A nanobody against a Turicibacter ferredoxin

How can a binder cover greasy side chains while satisfying the charged ones beside them? That is the problem on this largely helical face of a ferredoxin from Turicibacter, where methionine, valine and leucine lie among glutamates and arginine. Structures and changes in binding are all predicted here, and none is measured.

Target: MSTRYQECVDECLACMKACNFCFNACLIDDHMEPFAHCIHLTKDCADICSFVAKALSSQTNFKNQLCQVCAEICRVCSVECMKHAHTYQHCLRCAQACESCAIACDKVLEVY

Starting nanobody: EVQLVESGGGLVQAGGSLRLSCVASGIDFSLNNVAWYRQPPGNERDWVATIFSTRIYYADSVKGRFTVSRDNAKNTLYLQMNSLEPEDTATYYCWDLRRNIWGQGTLVTVSS

Computed backbone of the complex, before any changes:
Amino acid sequence: MSTRYQECVDECLACMKACNFCFNACLIDDHMEPFAHCIHLTKDCADICSFVAKALSSQTNFKNQLCQVCAEICRVCSVECMKHAHTYQHCLRCAQACESCAIACDKVLEVY
Amino acid sequence: EVQLVESGGGLVQAGGSLRLSCVASGIDFSLNNVAWYRQPPGNERDWVATIFSTRIYYADSVKGRFTVSRDNAKNTLYLQMNSLEPEDTATYYCWDLRRNIWGQGTLVTVSS
Repeated sequence: MSTRYQECVDECLACMKACNFCFNACLIDDHMEPFAHCIHLTKDCADICSFVAKALSSQTNFKNQLCQVCAEICRVCSVECMKHAHTYQHCLRCAQACESCAIACDKVLEVY
Repeated sequence: EVQLVESGGGLVQAGGSLRLSCVASGIDFSLNNVAWYRQPPGNERDWVATIFSTRIYYADSVKGRFTVSRDNAKNTLYLQMNSLEPEDTATYYCWDLRRNIWGQGTLVTVSS
């Protein structure tokens, strides 16, 4: 597996962990209403990142399609978490992990 | 080492326009994932807009009036603010997500 694919797998796993942590932290917060979009997006992002990490590790024939969807979901999730990141550390870490993962997916998608 | 410096703030009448700049310095800095925030007097910082890769996201309160653009050759992010209202009065900050660093801010005052 090439270095960029290995980096993408690693970033997807890190993003999945950060998104799952953020998802739970948002759910147990006393003021859940401002986090409704964050809750939905972190769940979606964690799920796609988990799947993409597994698929790339098994050398999927669908890397372009999967990385394209993953990068888009990670971008949207990163932007949503950024809205709360100045106050909530779990949102900051999730936004940063989603940023790194989206960049890693884009590198897999690069064509000469 | 990396610094963000905002400029372009000032006093403007309602309905007027201003263009803010955020210059990155210190190293070869990508502004792919940079946000604009604003802090109205006596209030918390509010998210205004984010640029992430080639996508730009706006808060509902500024959509259609504010435009983000970037000049990578100059390591500069711009916020074009049109149709300014007194409620837009705030100190405006740029924020780099990856490094979690803020600029020092530039004050915008919109008079009625």

Numbering is sequential along each chain, with no antibody scheme. Every change is in the binder, and each mutant is compared with the working design, the best so far.

What happens with R98Y and N100H in CDR3? Prediction: the pair is computed to be strongly unfavorable. Binder R98 only grazes target Q96 and E99, and binder N100 rests on target L92. With two rings in their place, no reliable pose emerges to explain the loss.

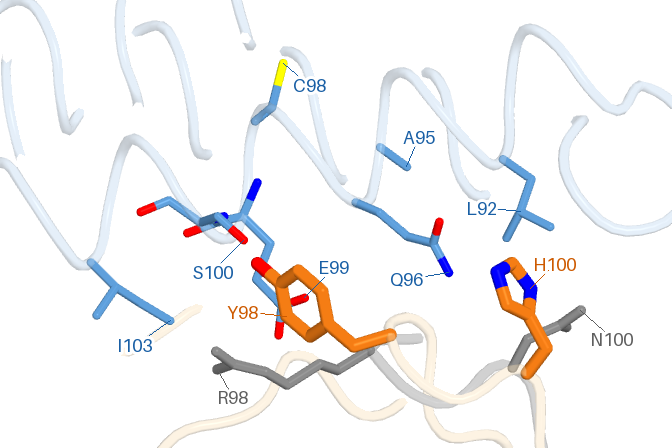
R98Y and N100H, overlaid on the earlier pose near target L92, Q96 and E99, with old side chains gray, new ones orange and target residues blue. Each close-up shows one of several predicted models, with close polar atoms joined by dashes; a bond that most other predictions lack is treated as absent in the text.

How do L97N and R98N fare in the same loop? Prediction: they too are computed to be strongly unfavorable. Binder L97 lies against target M82, A95, Q96 and E99. Losing its hydrocarbon bulk may matter, but the neighbor also changes and the mutant's pose is uncertain.

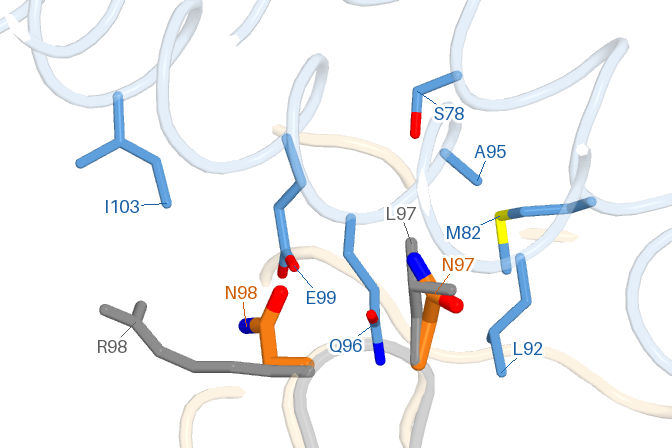
L97N and R98N, overlaid on the earlier pose near target M82, Q96 and E99.

What about N33S in CDR1 with I56A in CDR2? Prediction: this mutant is computed to be favorable and becomes the working design. Asparagine leans on target E99, whereas serine hydrogen-bonds to it, and binder R98 gains a salt bridge to the same glutamate. Position 56 has no steady contact either way. Better pairing of the carboxylate is a plausible cause, though neither change is tested alone.

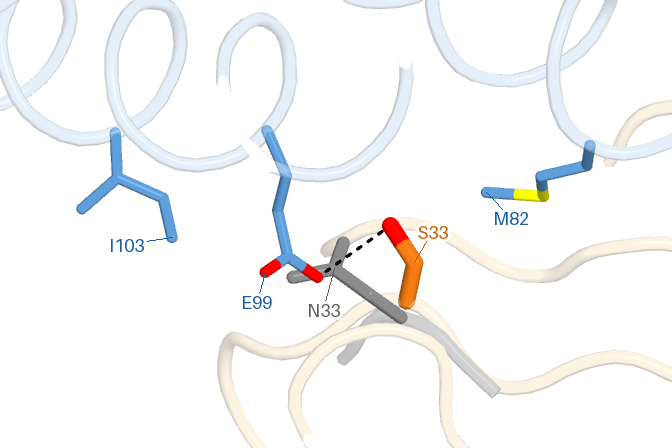
N33S with target M82, E99 and I103.

Where do S53P and R55A in CDR2 lead? Prediction: together they are computed to be favorable, and both are carried forward. Proline reaches target I103 and Y112, where serine had no steady partner. Alanine gives up a salt bridge to target E72 but removes a positive charge beside target R75. Binder F52 also gains target S78, V79 and M82. Added packing and reduced repulsion may both contribute.

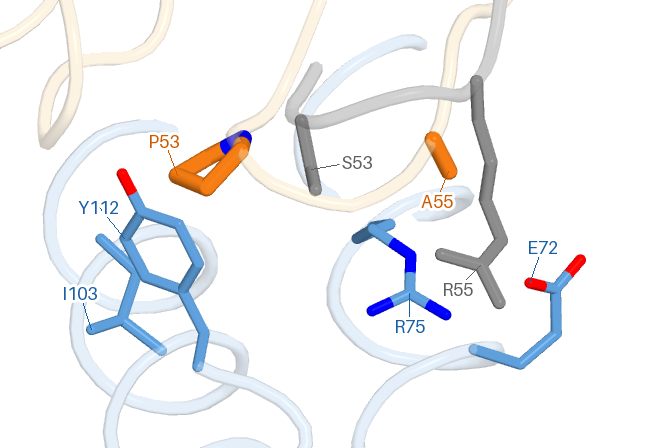
S53P and R55A with target E72, R75, I103 and Y112.

Does it matter if L31M in CDR1 joins T50I in CDR2? Prediction: the pair is computed to be about neutral and is not kept. Position 31 still touches target Y112, and position 50 still touches target M82. That methionine gains binder W47 and loses binder F52, perhaps an even trade.

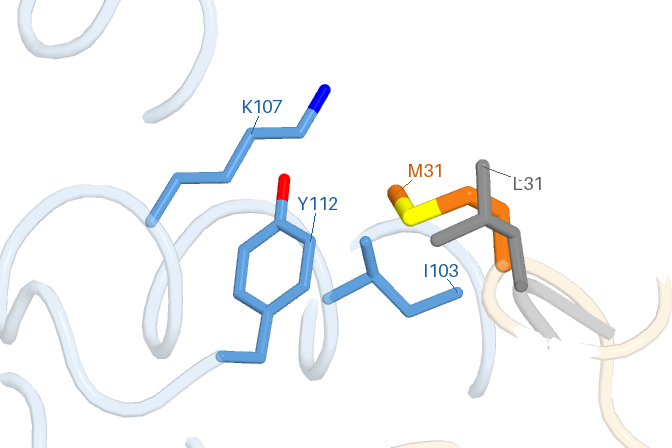
L31M with target I103, K107 and Y112.

What comes of F52W in CDR2 with L97I in CDR3? Prediction: the result is computed to be strongly unfavorable. Tryptophan keeps target R75 and E99 and reaches A102, but loses S78, V79 and M82. Isoleucine packs on less of the target than leucine, and binder T54 loses its hydrogen bonds to target R75 and D106. Both new residues are hydrophobic, so shape is the likelier problem.

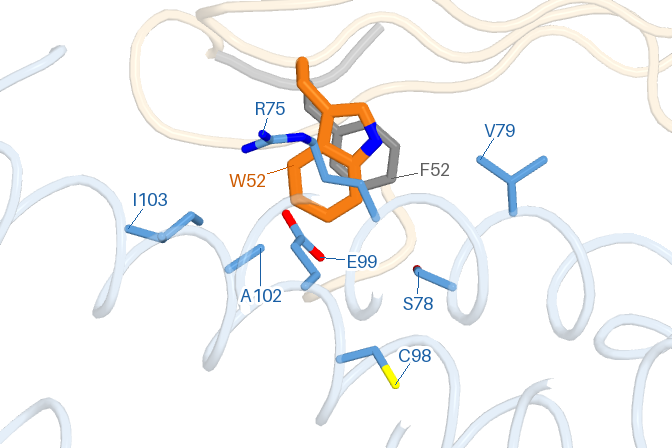
F52W with target R75, S78, V79, E99 and A102.

And T54I in CDR2 with L97M in CDR3? Prediction: this combination is computed to be unfavorable. Methionine keeps leucine's partners, although binder F52 and W95 slip off target M82. Isoleucine still touches target R75 and D106 but lacks the hydroxyl with which threonine can bond to them. Either loss could account for the decline.

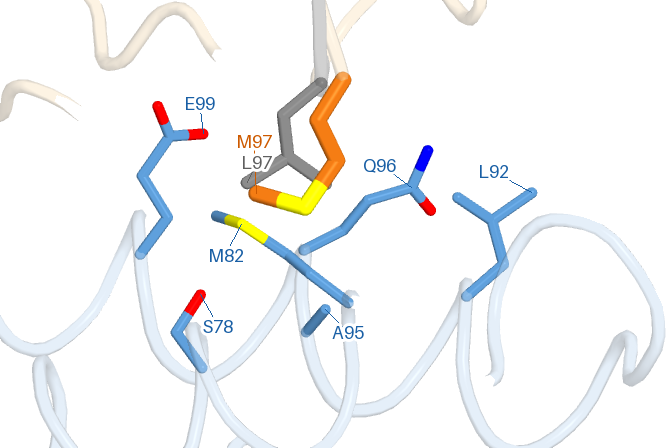
L97M with target M82, A95, Q96 and E99.

What if A55R restores the CDR2 arginine alongside L97N? Prediction: the mutant is computed to be unfavorable. The salt bridge to target E72 returns, and asparagine adds hydrogen bonds to target E99 and the backbone of target A95. Binder F52, however, leaves target M82. The new polar bonds may not repay the cost of shedding water from these groups.

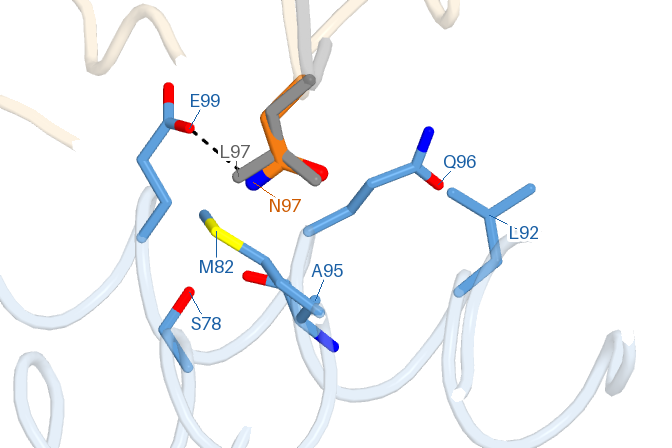
L97N with target M82, A95, Q96 and E99.

How does S33N in CDR1 combine with N100M in CDR3? Prediction: the two are computed to be strongly unfavorable. Asparagine bonds to target E99 through the backbone, replacing serine's side-chain bond, while methionine simply keeps target L92. Binder F52 loses target M82, and binder P53 loses target I103. This fits a preference for serine without isolating it.

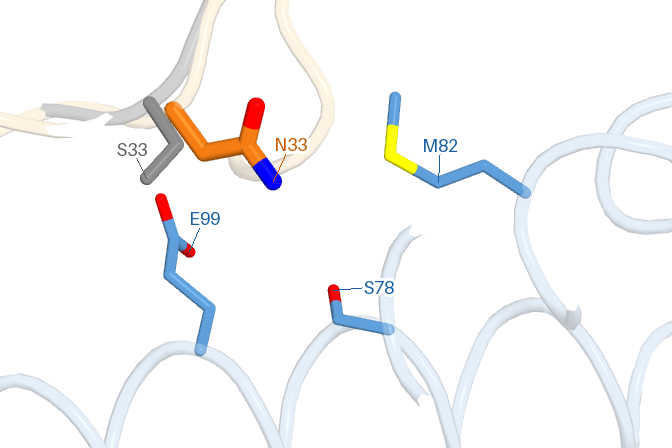
S33N with target S78, M82 and E99.

What follows from F52L in CDR2 and N100T in CDR3? Prediction: a strongly unfavorable shift is computed. Threonine stays on target L92, but leucine holds only target R75 and V79, giving up S78, M82 and E99. Nearby CDR2 contacts also disappear, suggesting that leucine cannot replace the broad, flat ring.

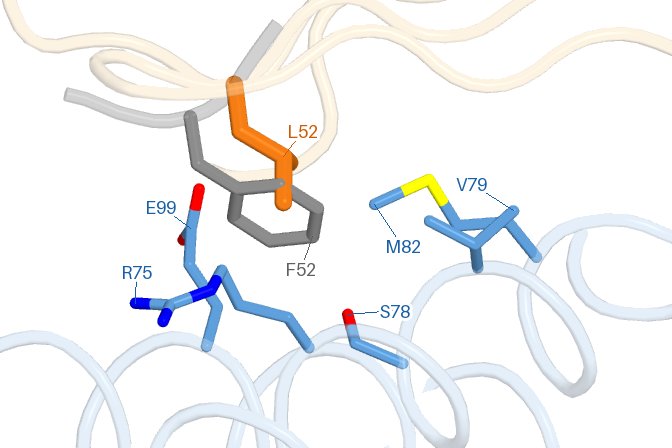
F52L with target R75, S78, V79, M82 and E99.

What does one added hydroxyl do, in F52Y? Prediction: this lone change is computed to be strongly unfavorable. Tyrosine hydrogen-bonds to target S78 but loses target M82 and E99. Binder P53, T54 and A55 lose contacts with target I103, D106 and R75, respectively. Accommodating the hydroxyl probably displaces the ring and its loop.

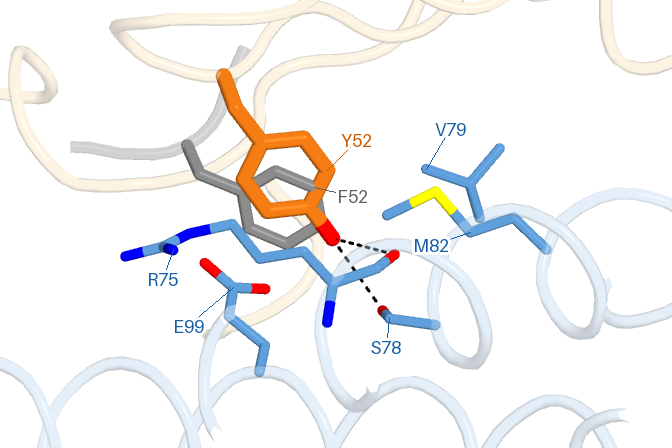
F52Y with target R75, S78, V79, M82 and E99.

How is L97R received, near target E99? Prediction: it is computed to be strongly unfavorable. No dependable pose remains. Despite the nearby acid, a long, charged side chain presumably suits the space by target M82 and A95 poorly.

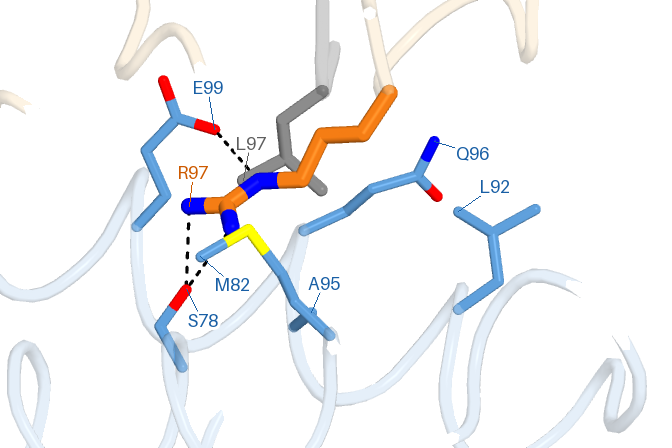
L97R with target M82, A95, Q96 and E99.

What of P53N in CDR2 with L97Y in CDR3? Prediction: the pair is computed to be strongly unfavorable. Asparagine trades proline's packing on target I103 and Y112 for a hydrogen bond to target D106. Tyrosine no longer packs on target A95 or Q96, and binder F52 loses target V79 and M82. Poorer fit in either loop may be responsible.

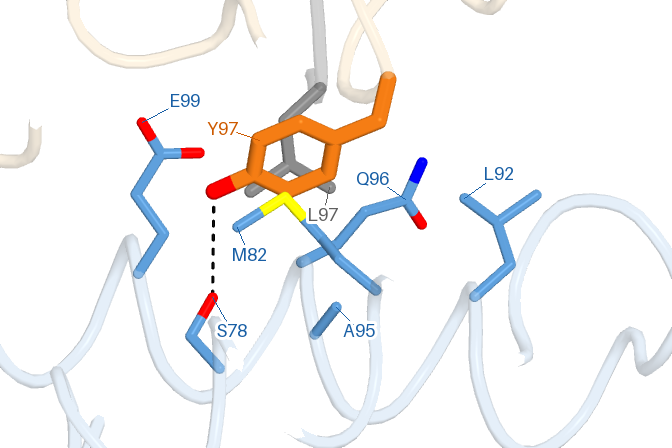
L97Y with target M82, A95, Q96 and E99.

How does Y57W in CDR2 compare? Prediction: the change is computed to be strongly unfavorable. Tryptophan still covers target R75, V76 and V79, but tyrosine's hydrogen bonds to target E72 and R75 are gone. Here, unlike at position 52, a hydroxyl seems valuable.

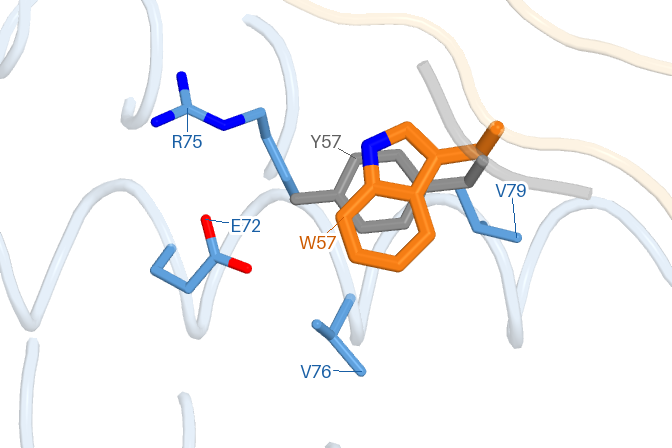
Y57W with target E72, R75, V76 and V79.

What results from Y57Q with R98W in CDR3? Prediction: this mutant is computed to be strongly unfavorable. Glutamine keeps the two target valines but bonds to neither target E72 nor R75. Tryptophan replaces the salt bridge to target E99 with a hydrogen bond. Weaker pairing with charged residues at either site could explain the result.

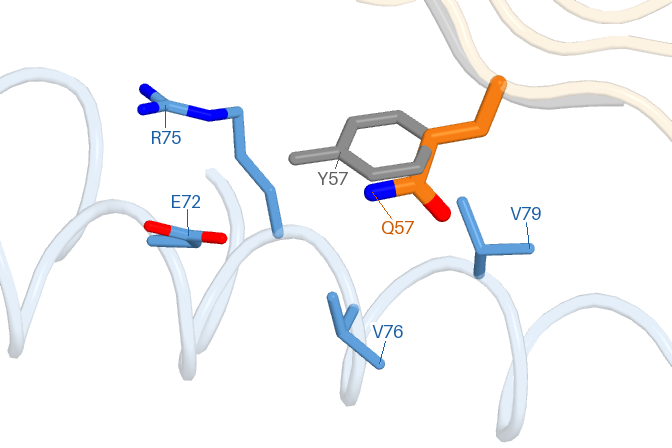
Y57Q with target E72, R75, V76 and V79.

What happens with S33R in CDR1 and T54W in CDR2? Prediction: they are computed to be strongly unfavorable. Two small hydroxyl-bearing residues, bonded to target E99 and to target R75 and D106, give way to bulky ones. Crowding is plausible, but the pose is too uncertain to show it.

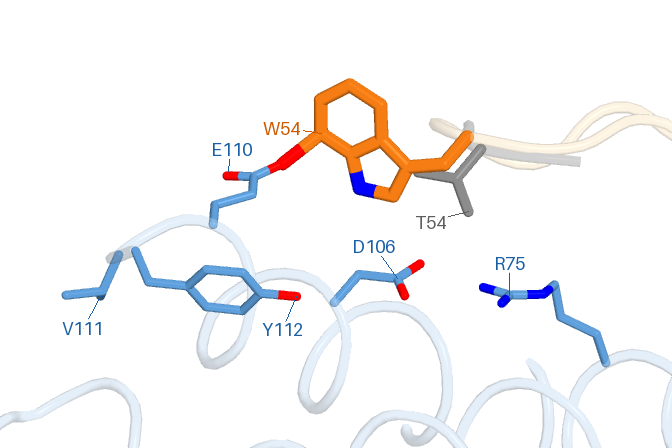
T54W with target R75, D106 and Y112.

And D28I in CDR1? Prediction: it is computed to be favorable and joins the working design. Neither aspartate nor isoleucine steadily touches the target, and the only gain is binder Y57 packing on target E72. The contacts do not explain the improvement.

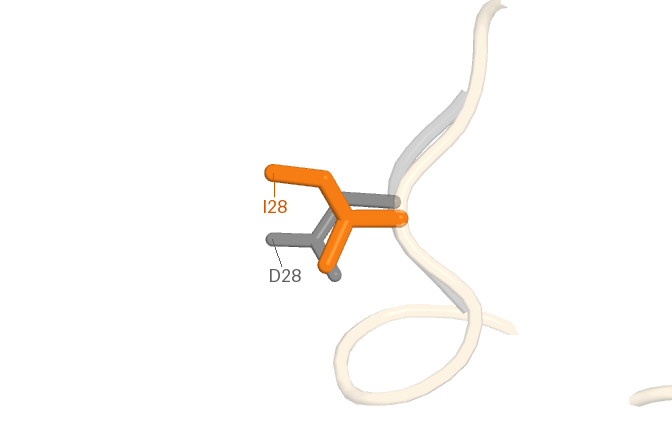
D28I, with no target residue close enough to be drawn.

The best design overall carries D28I, N33S, S53P, R55A and I56A. It is computed to be far more favorable than the start, with a confidently modelled interface.

Best design: EVQLVESGGGLVQAGGSLRLSCVASGIIFSLNSVAWYRQPPGNERDWVATIFPTAAYYADSVKGRFTVSRDNAKNTLYLQMNSLEPEDTATYYCWDLRRNIWGQGTLVTVSS

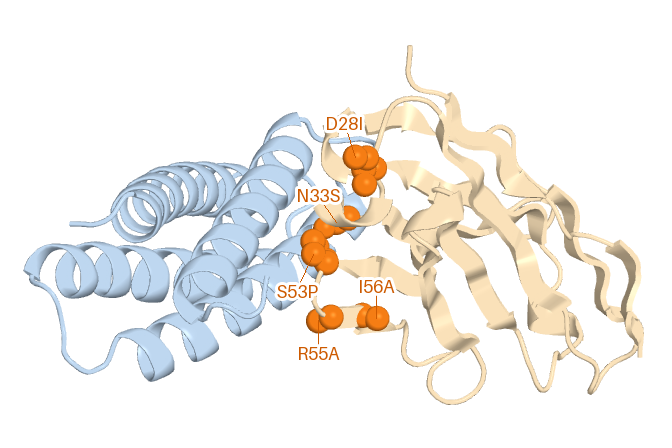
The whole complex, with the target pale blue, the binder pale orange and side chains that differ from the start as orange spheres.

What, then, does this target want? The predictions favor closely fitted hydrophobic side chains around target V79 and M82: phenylalanine at binder position 52 and leucine at 97, supported by binder W47, T50 and W95. For the charged residues, they favor binder Y57 bonding to target E72 and R75, small hydroxyls at binder 33 and 54 facing target E99 and D106, and binder R98 pairing with target E99. They also favor proline at binder 53 against target I103 and Y112, alanine at 55 beside target R75, and, for unexplained reasons, isoleucine at 28.

The evidence is firmest for positions 28, 52, 57 and 97, each changed alone at least once. The predictions argue against a hydroxyl at 52, a charge at 97, losing the tyrosine at 57 and, more tentatively, bulk at 33 and 54 or trading snug packing for an extra polar bond.